# Reading a minibinder interface, side chain by side chain

The target is a winged helix-turn-helix domain-containing protein from an unclassified Thermosynechococcus: MTQNNLKKSRGNLGRLPRGKGTPNREYYRPILRVLARRGGSGRTADVLEEVYEEVQEILTEADLQPVPSGNEPCWRDTARWARDDMVKNGLLKSGSPYGTWEISEKGYQYLQDHDQDQDRV

The starting design is an 88-residue minibinder: MSNLSEEEKAKKAIELLDQIEALAEEDRKAGGDPKIQAQIKALEKELIEIFKSMKPGQEPALKAINAIPEDILDNSPELRKARKAVHQ

The two are predicted to dock like this:
């Protein structure tokens, strides 16, 4: 038994290894939950603020570092990439008004089907 | 390069930001209009070219970069990159 196993366990309050960001897909349900409780849509900054409240306990040190191209934290940029994926796969509507994210009918169904899974870990 | 002074470039950039915000509001009222969205993208491209032509670290560029509303920065990776370059 080595110190390394205990250090890995203690070093990741987000339950991910140090130096690794939260994957894009982990933002799907938080984004959908936020949009659903806002009545189906929200402005980018408002949605991301509430997404932060939902995911902050799983974020790693890497998630909190600024992106190379600006001052925003990496998690925020990753969450926007997740939104782009979700528009592409139909969980969010395409052609939404500028700066607005909108949940689709498929997004509501996805949330209904998968929302329980985030609580099992 | 443009014939505009650095101060004139900053003023033009701020005017483009005002136009983008006005079109963004019209796009929101319309519920998402591809024609308006294309107009916004064209203005964003013009704005990025202005910032690329400006001298980094000088007051006119810093003034214009600091005038960008957060919602525009959220929607434009290229403007976030331009902001970093202006501070170098």

On the target, the site includes a loop carrying Tyr98, another running from Val67 to Glu72, and a basic surface formed by Arg43, Arg76 and Arg80. All structures and binding outcomes here are computed, with no experiment behind them.

Each step modifies the reference, meaning the best design so far, and only predicted gains are carried forward. Substitutions always refer to the binder.

## 1. Asp74Pro/Lys84Gly

Is Asp74Pro/Lys84Gly worth making? Probably not; binding is predicted to fall. In binder helix 4, Asp74 forms salt bridges with target Arg76 and Arg80, which proline cannot do. In helix 5, glycine gives up Lys84's hydrogen bond to the backbone of target Pro68. The binder shifts, and either loss could be responsible.

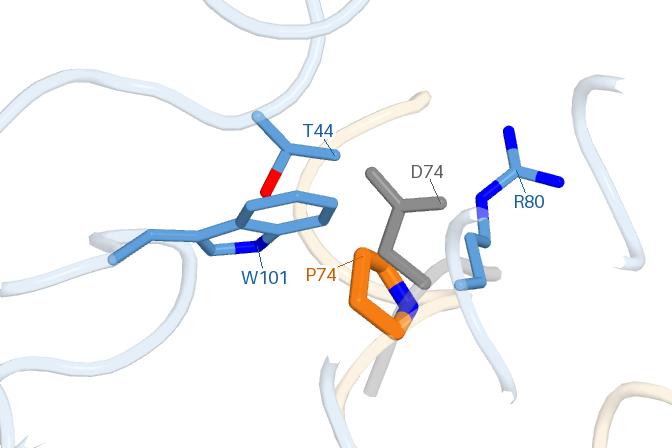
Asp74Pro near target Thr44 and Arg80, with the old side chain gray, the new one orange and target residues blue. The close-ups each come from a single predicted structure, whose polar contacts are dashed; only those that persist from model to model count as bonds in the text.

## 2. Arg28Glu

Does Arg28Glu strengthen or weaken binding? It is predicted to weaken it. On helix 1, glutamate turns a like-charge encounter with target Arg43 into a salt bridge. However, the binder moves, and its Asp71 loses its own bridge to Arg43. The new pairing may simply displace an existing one.

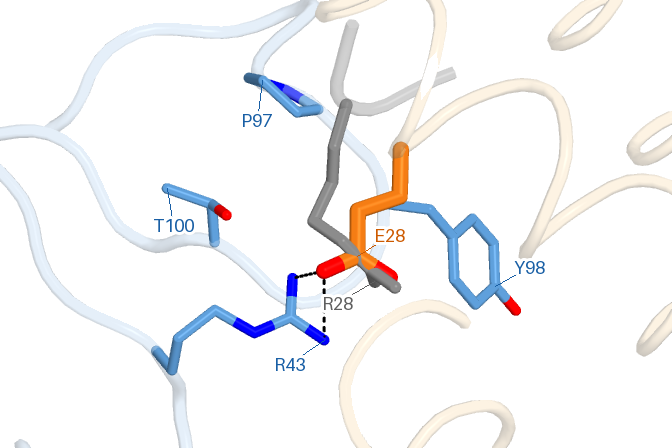
Arg28Glu beside target Arg43, Pro97 and Tyr98.

## 3. Glu44Trp

Does binding go down after Glu44Trp? Yes, sharply, in the prediction. Tryptophan keeps this helix 2 position's hydrogen bond to target Tyr98 and adds packing. Its bulk may be what shifts the binder, separating binder Asp74 from target Arg76.

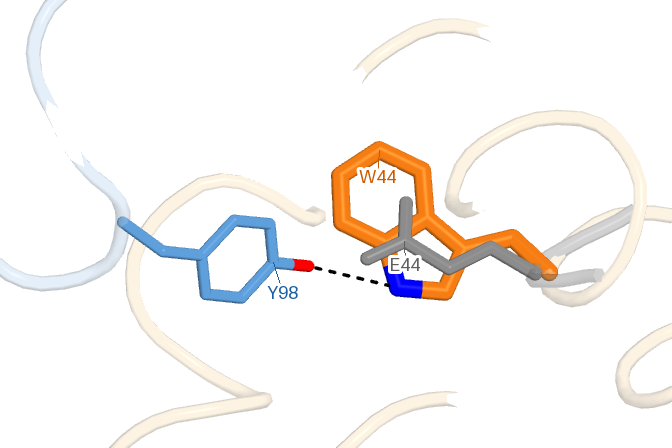
Glu44Trp beside target Tyr98.

## 4. Ile20Val/Ile40Leu/Asp74Arg

Is Ile20Val/Ile40Leu/Asp74Arg a gain-of-binding variant? No, it is expected to lose binding. Val20 and Leu40 both touch target Tyr98 less than the isoleucines did. Arg74 packs against target Ala45 but brings positive charge to a basic patch, forfeiting the aspartate's salt bridges. These effects cannot be separated.

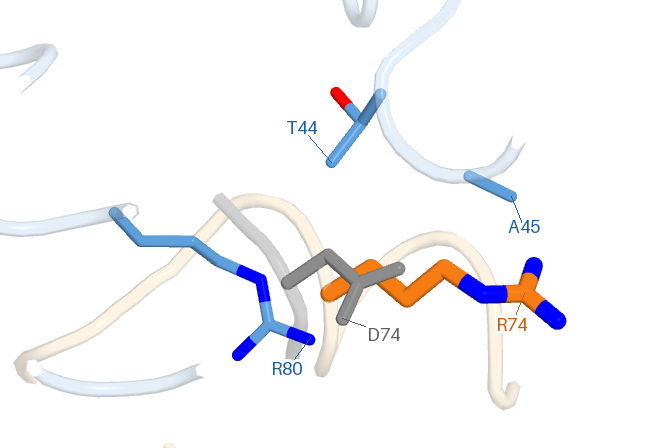
Asp74Arg near target Thr44, Ala45 and Arg80.

## 5. Ala24Arg

Is Ala24Arg worth a try? Probably not; a large drop in binding is predicted. Ala24, on helix 1, sits against target Tyr98. With arginine there, no reliable complex emerges, which suggests there is little room for a long, charged side chain.

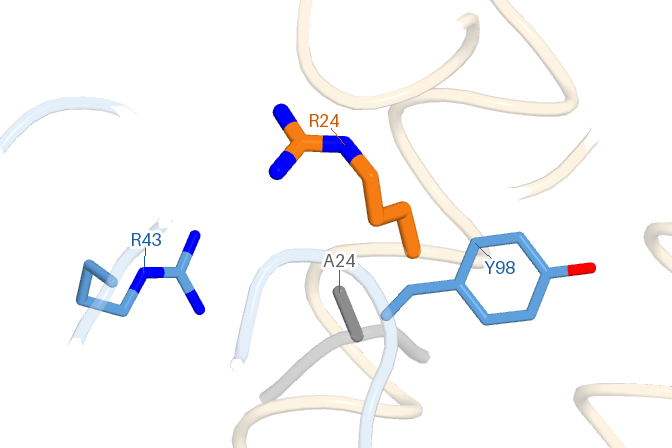
Ala24Arg with target Arg43 and Tyr98.

## 6. Asp27Pro

Will Asp27Pro make binding stronger or weaker? Much weaker, by prediction. Asp27 hydrogen-bonds to the backbone of target Tyr98. Proline lacks that polar side chain and may also distort helix 1, though the modelled complex is too uncertain to show which matters.

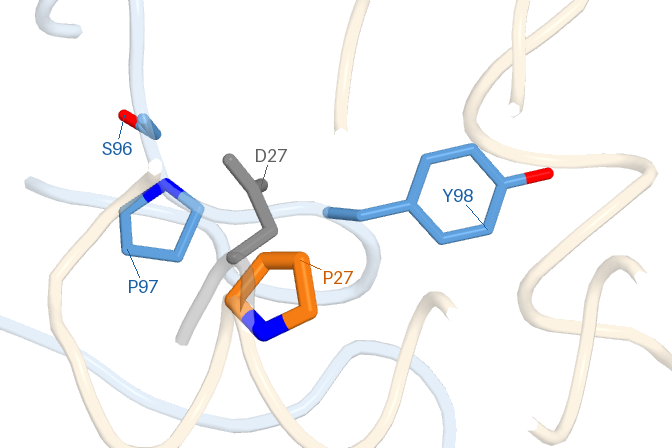
Asp27Pro with target Ser96, Pro97 and Tyr98.

## 7. Gly32Arg/Ile72Ala

Does Gly32Arg/Ile72Ala lower binding? Yes, computed binding goes down. From a binder loop, Arg32 reaches the backbone of target Gly95 and packs against Pro97, where glycine only brushed past. Ala72, like the isoleucine, hardly meets target Tyr98. The binder shifts and its Asp74 loses target Arg76, perhaps outweighing the new contacts.

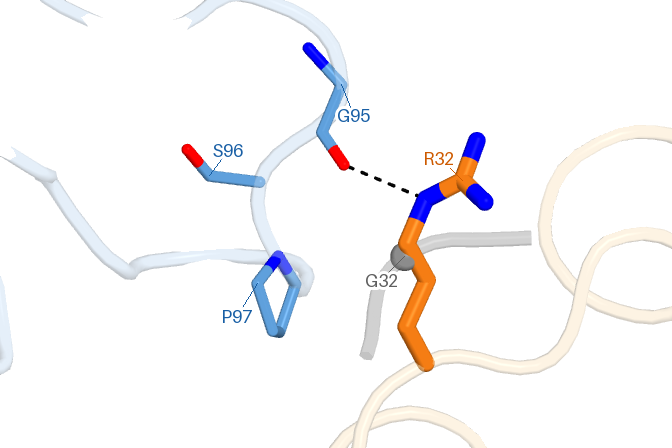
Gly32Arg beside target Gly95, Ser96 and Pro97.

## 8. Arg83Tyr

Should Arg83Tyr count as a gain in binding? Yes, a gain is predicted, and it becomes the reference. On binder helix 5, Arg83 only grazes target Gly70 and Asn71, whereas the tyrosine ring rests on target Ser69. That packing plausibly compensates for polar contacts lost by binder Arg80 and Lys84.

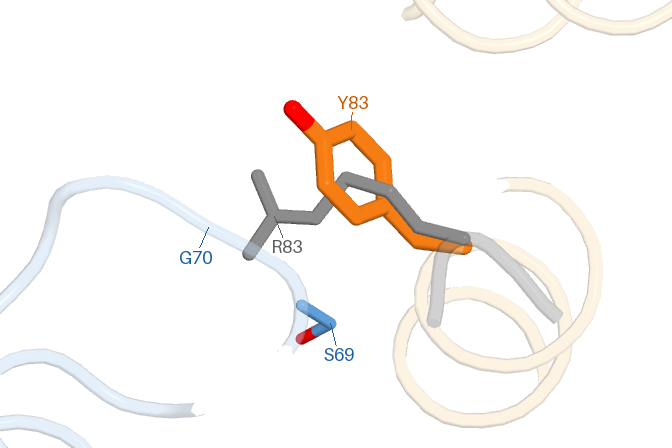
Arg83Tyr near target Ser69 and Gly70.

## 9. Gly32Ala/Asp71Glu

Is there a case for Gly32Ala/Asp71Glu? Probably, yes. Predicted binding improves, and both substitutions join the reference. Alanine's methyl group packs against target Pro97. The longer Glu71 preserves the salt bridge to target Arg43 while also meeting Gly99. Each adds a little packing, so neither gets sole credit.

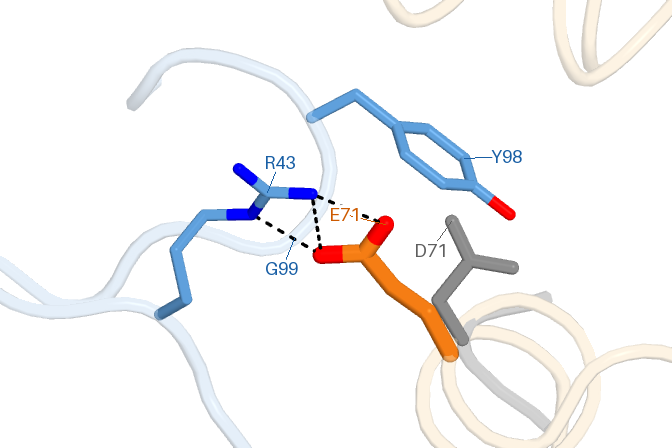
Asp71Glu beside target Arg43, Tyr98 and Gly99.

## 10. Arg80Lys/Tyr83Arg/Lys84Phe

Which way does Arg80Lys/Tyr83Arg/Lys84Phe move binding? It is predicted to weaken it greatly. Arg83 bonds with target Ser69 and Glu72, and Phe84 packs against target Pro68 and Ser69. But binder Lys80 keeps the like-charge encounter with target Arg80 without the former packing, and binder Asp74 loses its bridge to that arginine. Those losses may dominate.

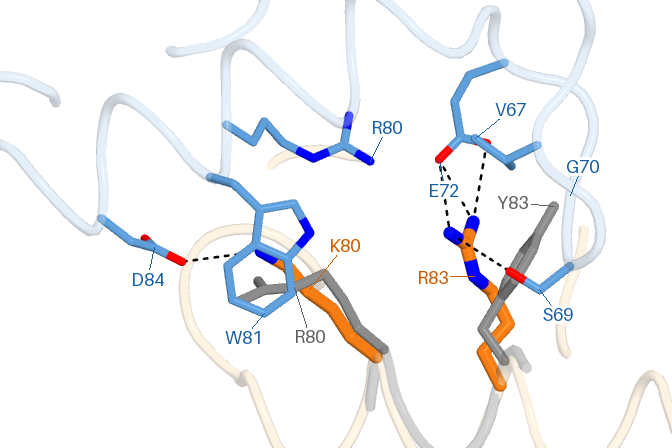
Tyr83Arg and Arg80Lys near target Ser69, Glu72 and Arg80.

## 11. Asn66Lys/Asn75Ser

Is binding reduced by Asn66Lys/Asn75Ser? Yes, it falls in the model. Position 66, on helix 3, makes no lasting target contact with either side chain, and Ser75 packs against target Tyr98 as asparagine did. Binder Tyr83 loses touch with target Asn71, but other contacts appear, leaving the decline poorly explained.

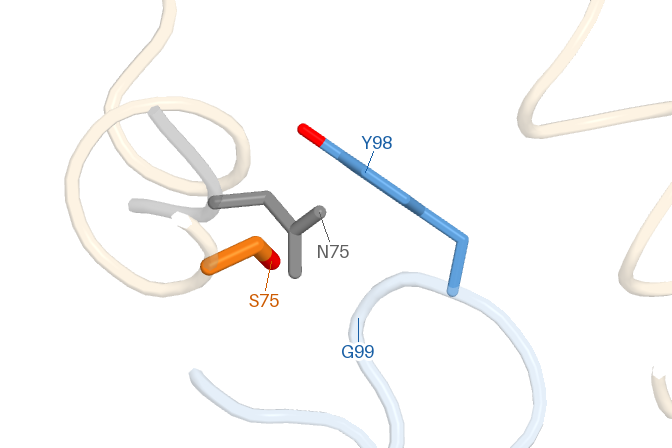
Asn75Ser beside target Tyr98 and Gly99.

## 12. Lys84Tyr

Does Lys84Tyr qualify as a gain-of-binding variant? No, a loss is predicted. The reference's Lys84 only skims target Pro68 and Ser69, while tyrosine packs against Ser69 and hydrogen-bonds to target Asp77. These added contacts do not account for the result.

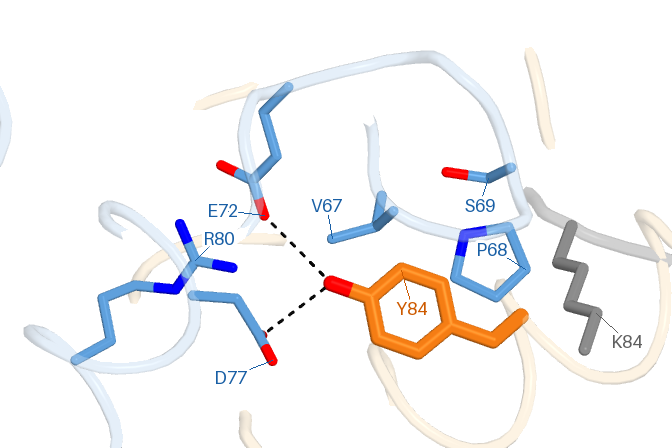
Lys84Tyr near target Pro68, Ser69 and Asp77.

## 13. Asn75Pro

Would Asn75Pro pay off? Probably not; binding is expected to drop steeply. Proline still packs against target Tyr98, but neighboring binder Asp74 loses its bridge to target Arg76. With a rigid ring and no backbone NH, proline may distort this part of helix 4.

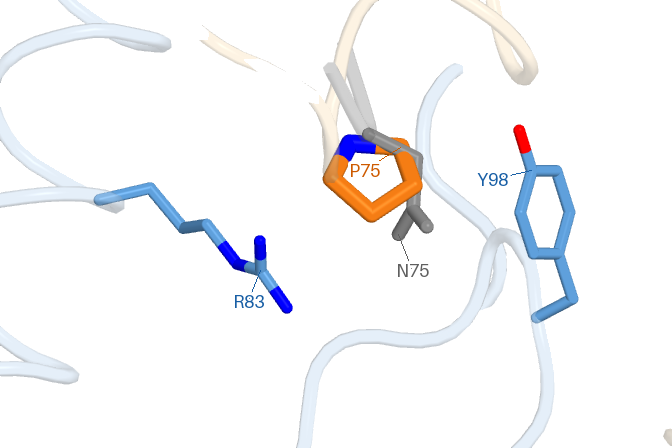
Asn75Pro with target Arg83 and Tyr98.

## 14. Glu71Tyr/Ile72Leu/Lys84Pro

Does Glu71Tyr/Ile72Leu/Lys84Pro tighten or loosen binding? It is predicted to loosen it considerably. Tyr71 and Leu72 both pack against target Tyr98, but the salt bridge to target Arg43 disappears, as does binder Asp74's to target Arg76. Pro84 loses contact and may strain helix 5. The extra packing seems unable to cover these costs.

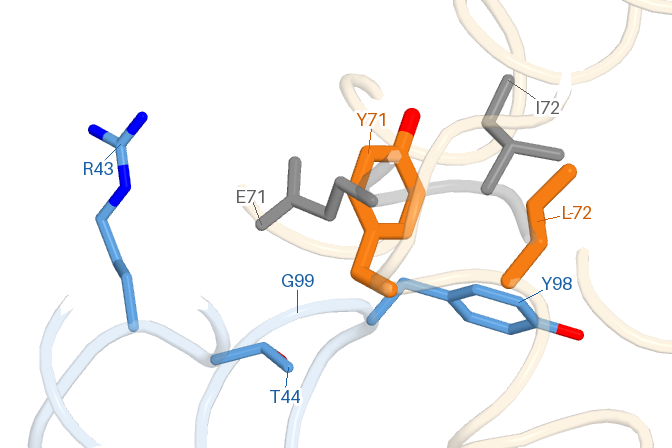
Glu71Tyr and Ile72Leu near target Arg43, Tyr98 and Gly99.

## 15. Arg28Ile/Asp74Leu/Asn75Asp

Does binding decline with Arg28Ile/Asp74Leu/Asn75Asp? Yes, a large decline is computed. Ile28 drops the hydrogen bond to target Tyr98's backbone, and Asp75 stops packing against that residue. Leu74 touches target Arg80 but cannot pair with its charge. Binder Glu71 also loses target Arg43, so the basic surface probably lacks the partners it needs.

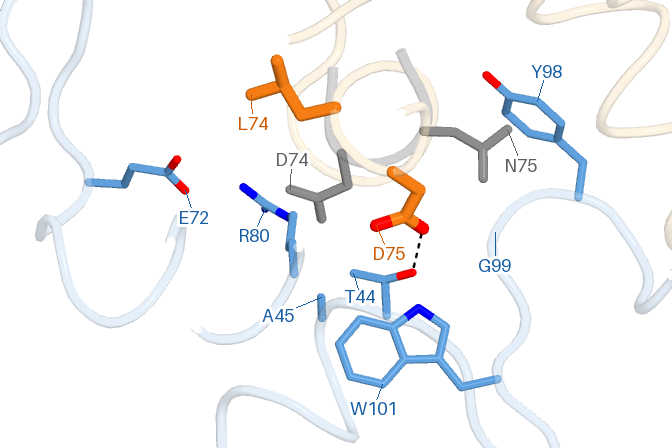
Asp74Leu and Asn75Asp near target Thr44, Arg80 and Tyr98.

## 16. Asn66Lys/Asn75Ser/Tyr83Arg

Can Asn66Lys/Asn75Ser/Tyr83Arg be called a gain? Yes, predicted binding rises, making this the reference. Lys66 now hydrogen-bonds to the backbone of target Gly70, and Ser75 stays against target Tyr98. Where tyrosine only packed, binder Arg83 hydrogen-bonds to target Ser69 and forms salt bridges with target Glu72 and Asp77.

This design differs from step 11 only at position 83, so arginine makes the difference in this setting. Since tyrosine outperforms it in step 8, its value appears to depend on the other substitutions.

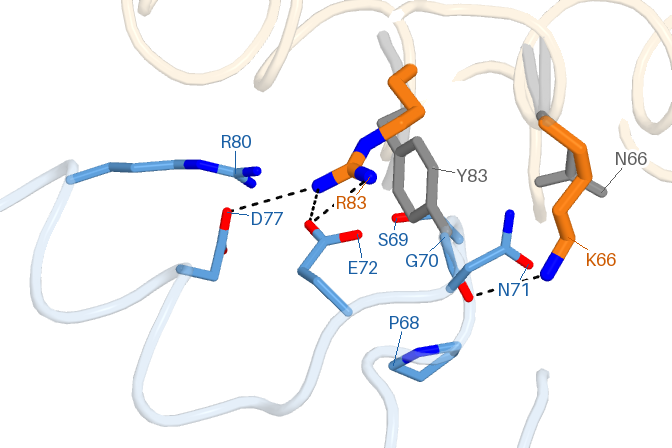
Tyr83Arg and Asn66Lys near target Ser69, Gly70, Glu72 and Asp77.

## 17. Arg28Tyr

Is Arg28Tyr worthwhile? Not for binding; little change is expected, and the reference stays. Tyrosine keeps the packing against target Arg43 and removes the like charge, but loses the hydrogen bond to target Tyr98's backbone. Binder Glu25 gains a bridge to Arg43, so the changes may cancel.

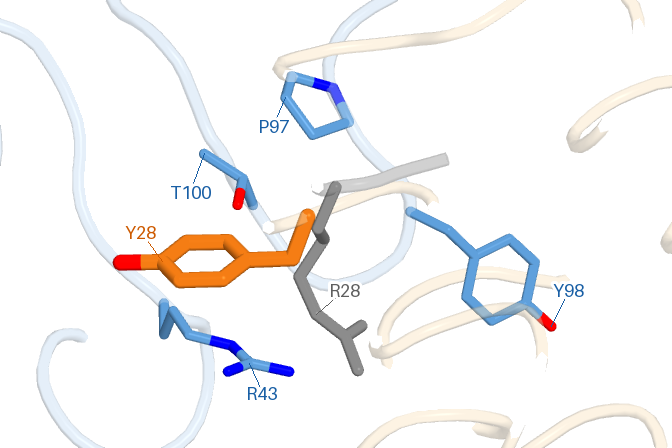
Arg28Tyr beside target Arg43, Pro97 and Tyr98.

## 18. Leu73Met

Does Leu73Met strengthen or weaken binding? Neither; predicted binding stays about level, and leucine is kept. Both hydrophobic side chains pack against target Arg80 from helix 4, and the contacts gained and lost elsewhere apparently balance.

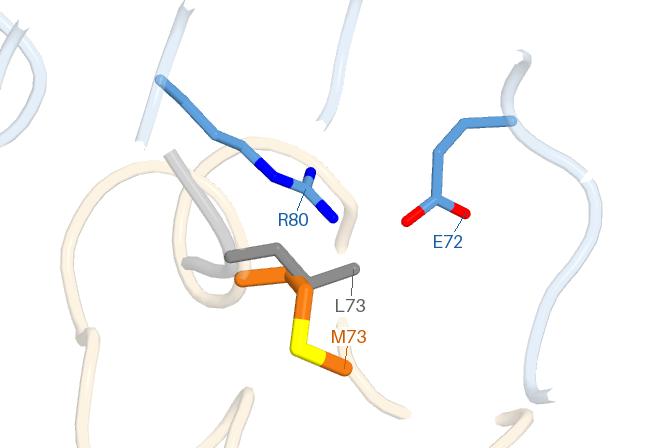
Leu73Met near target Glu72 and Arg80.

## What this target wants

The best design comes from step 16 and carries Gly32Ala/Asn66Lys/Asp71Glu/Asn75Ser, with position 83 back to arginine. Its interface is modelled with confidence, and its predicted binding is far better than the starting design's.

Its sequence is: MSNLSEEEKAKKAIELLDQIEALAEEDRKAGADPKIQAQIKALEKELIEIFKSMKPGQEPALKAIKAIPEEILDSSPELRKARKAVHQ

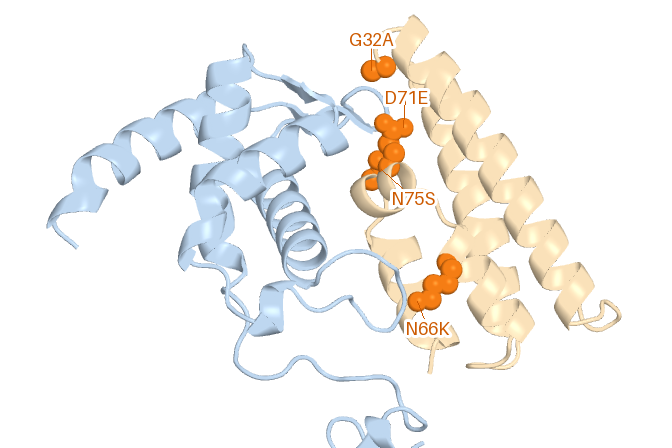
The final complex, with the target pale blue, the binder pale orange and side chains that differ from the start as orange spheres.

Around target Tyr98, the predictions favor a close fit from binder Ala24, Asp27, Ile40 and Glu44, with a small Ala32 against target Pro97. On the basic surface, they favor acids: binder Glu71 for target Arg43, and binder Asp74 for target Arg76 and Arg80. Every variant replacing those acids with a neutral or basic residue fares worse, though always alongside other substitutions.

At the target's Ser69 loop, the predictions favor binder Arg83 and Lys66, in combination with Ser75. Binder position 28 tolerates arginine or tyrosine, and 73 leucine or methionine. They argue against bulk at binder positions 24 and 44, glutamate at 28, proline at 27 or 75, and tyrosine at 84, even where these offer new contacts.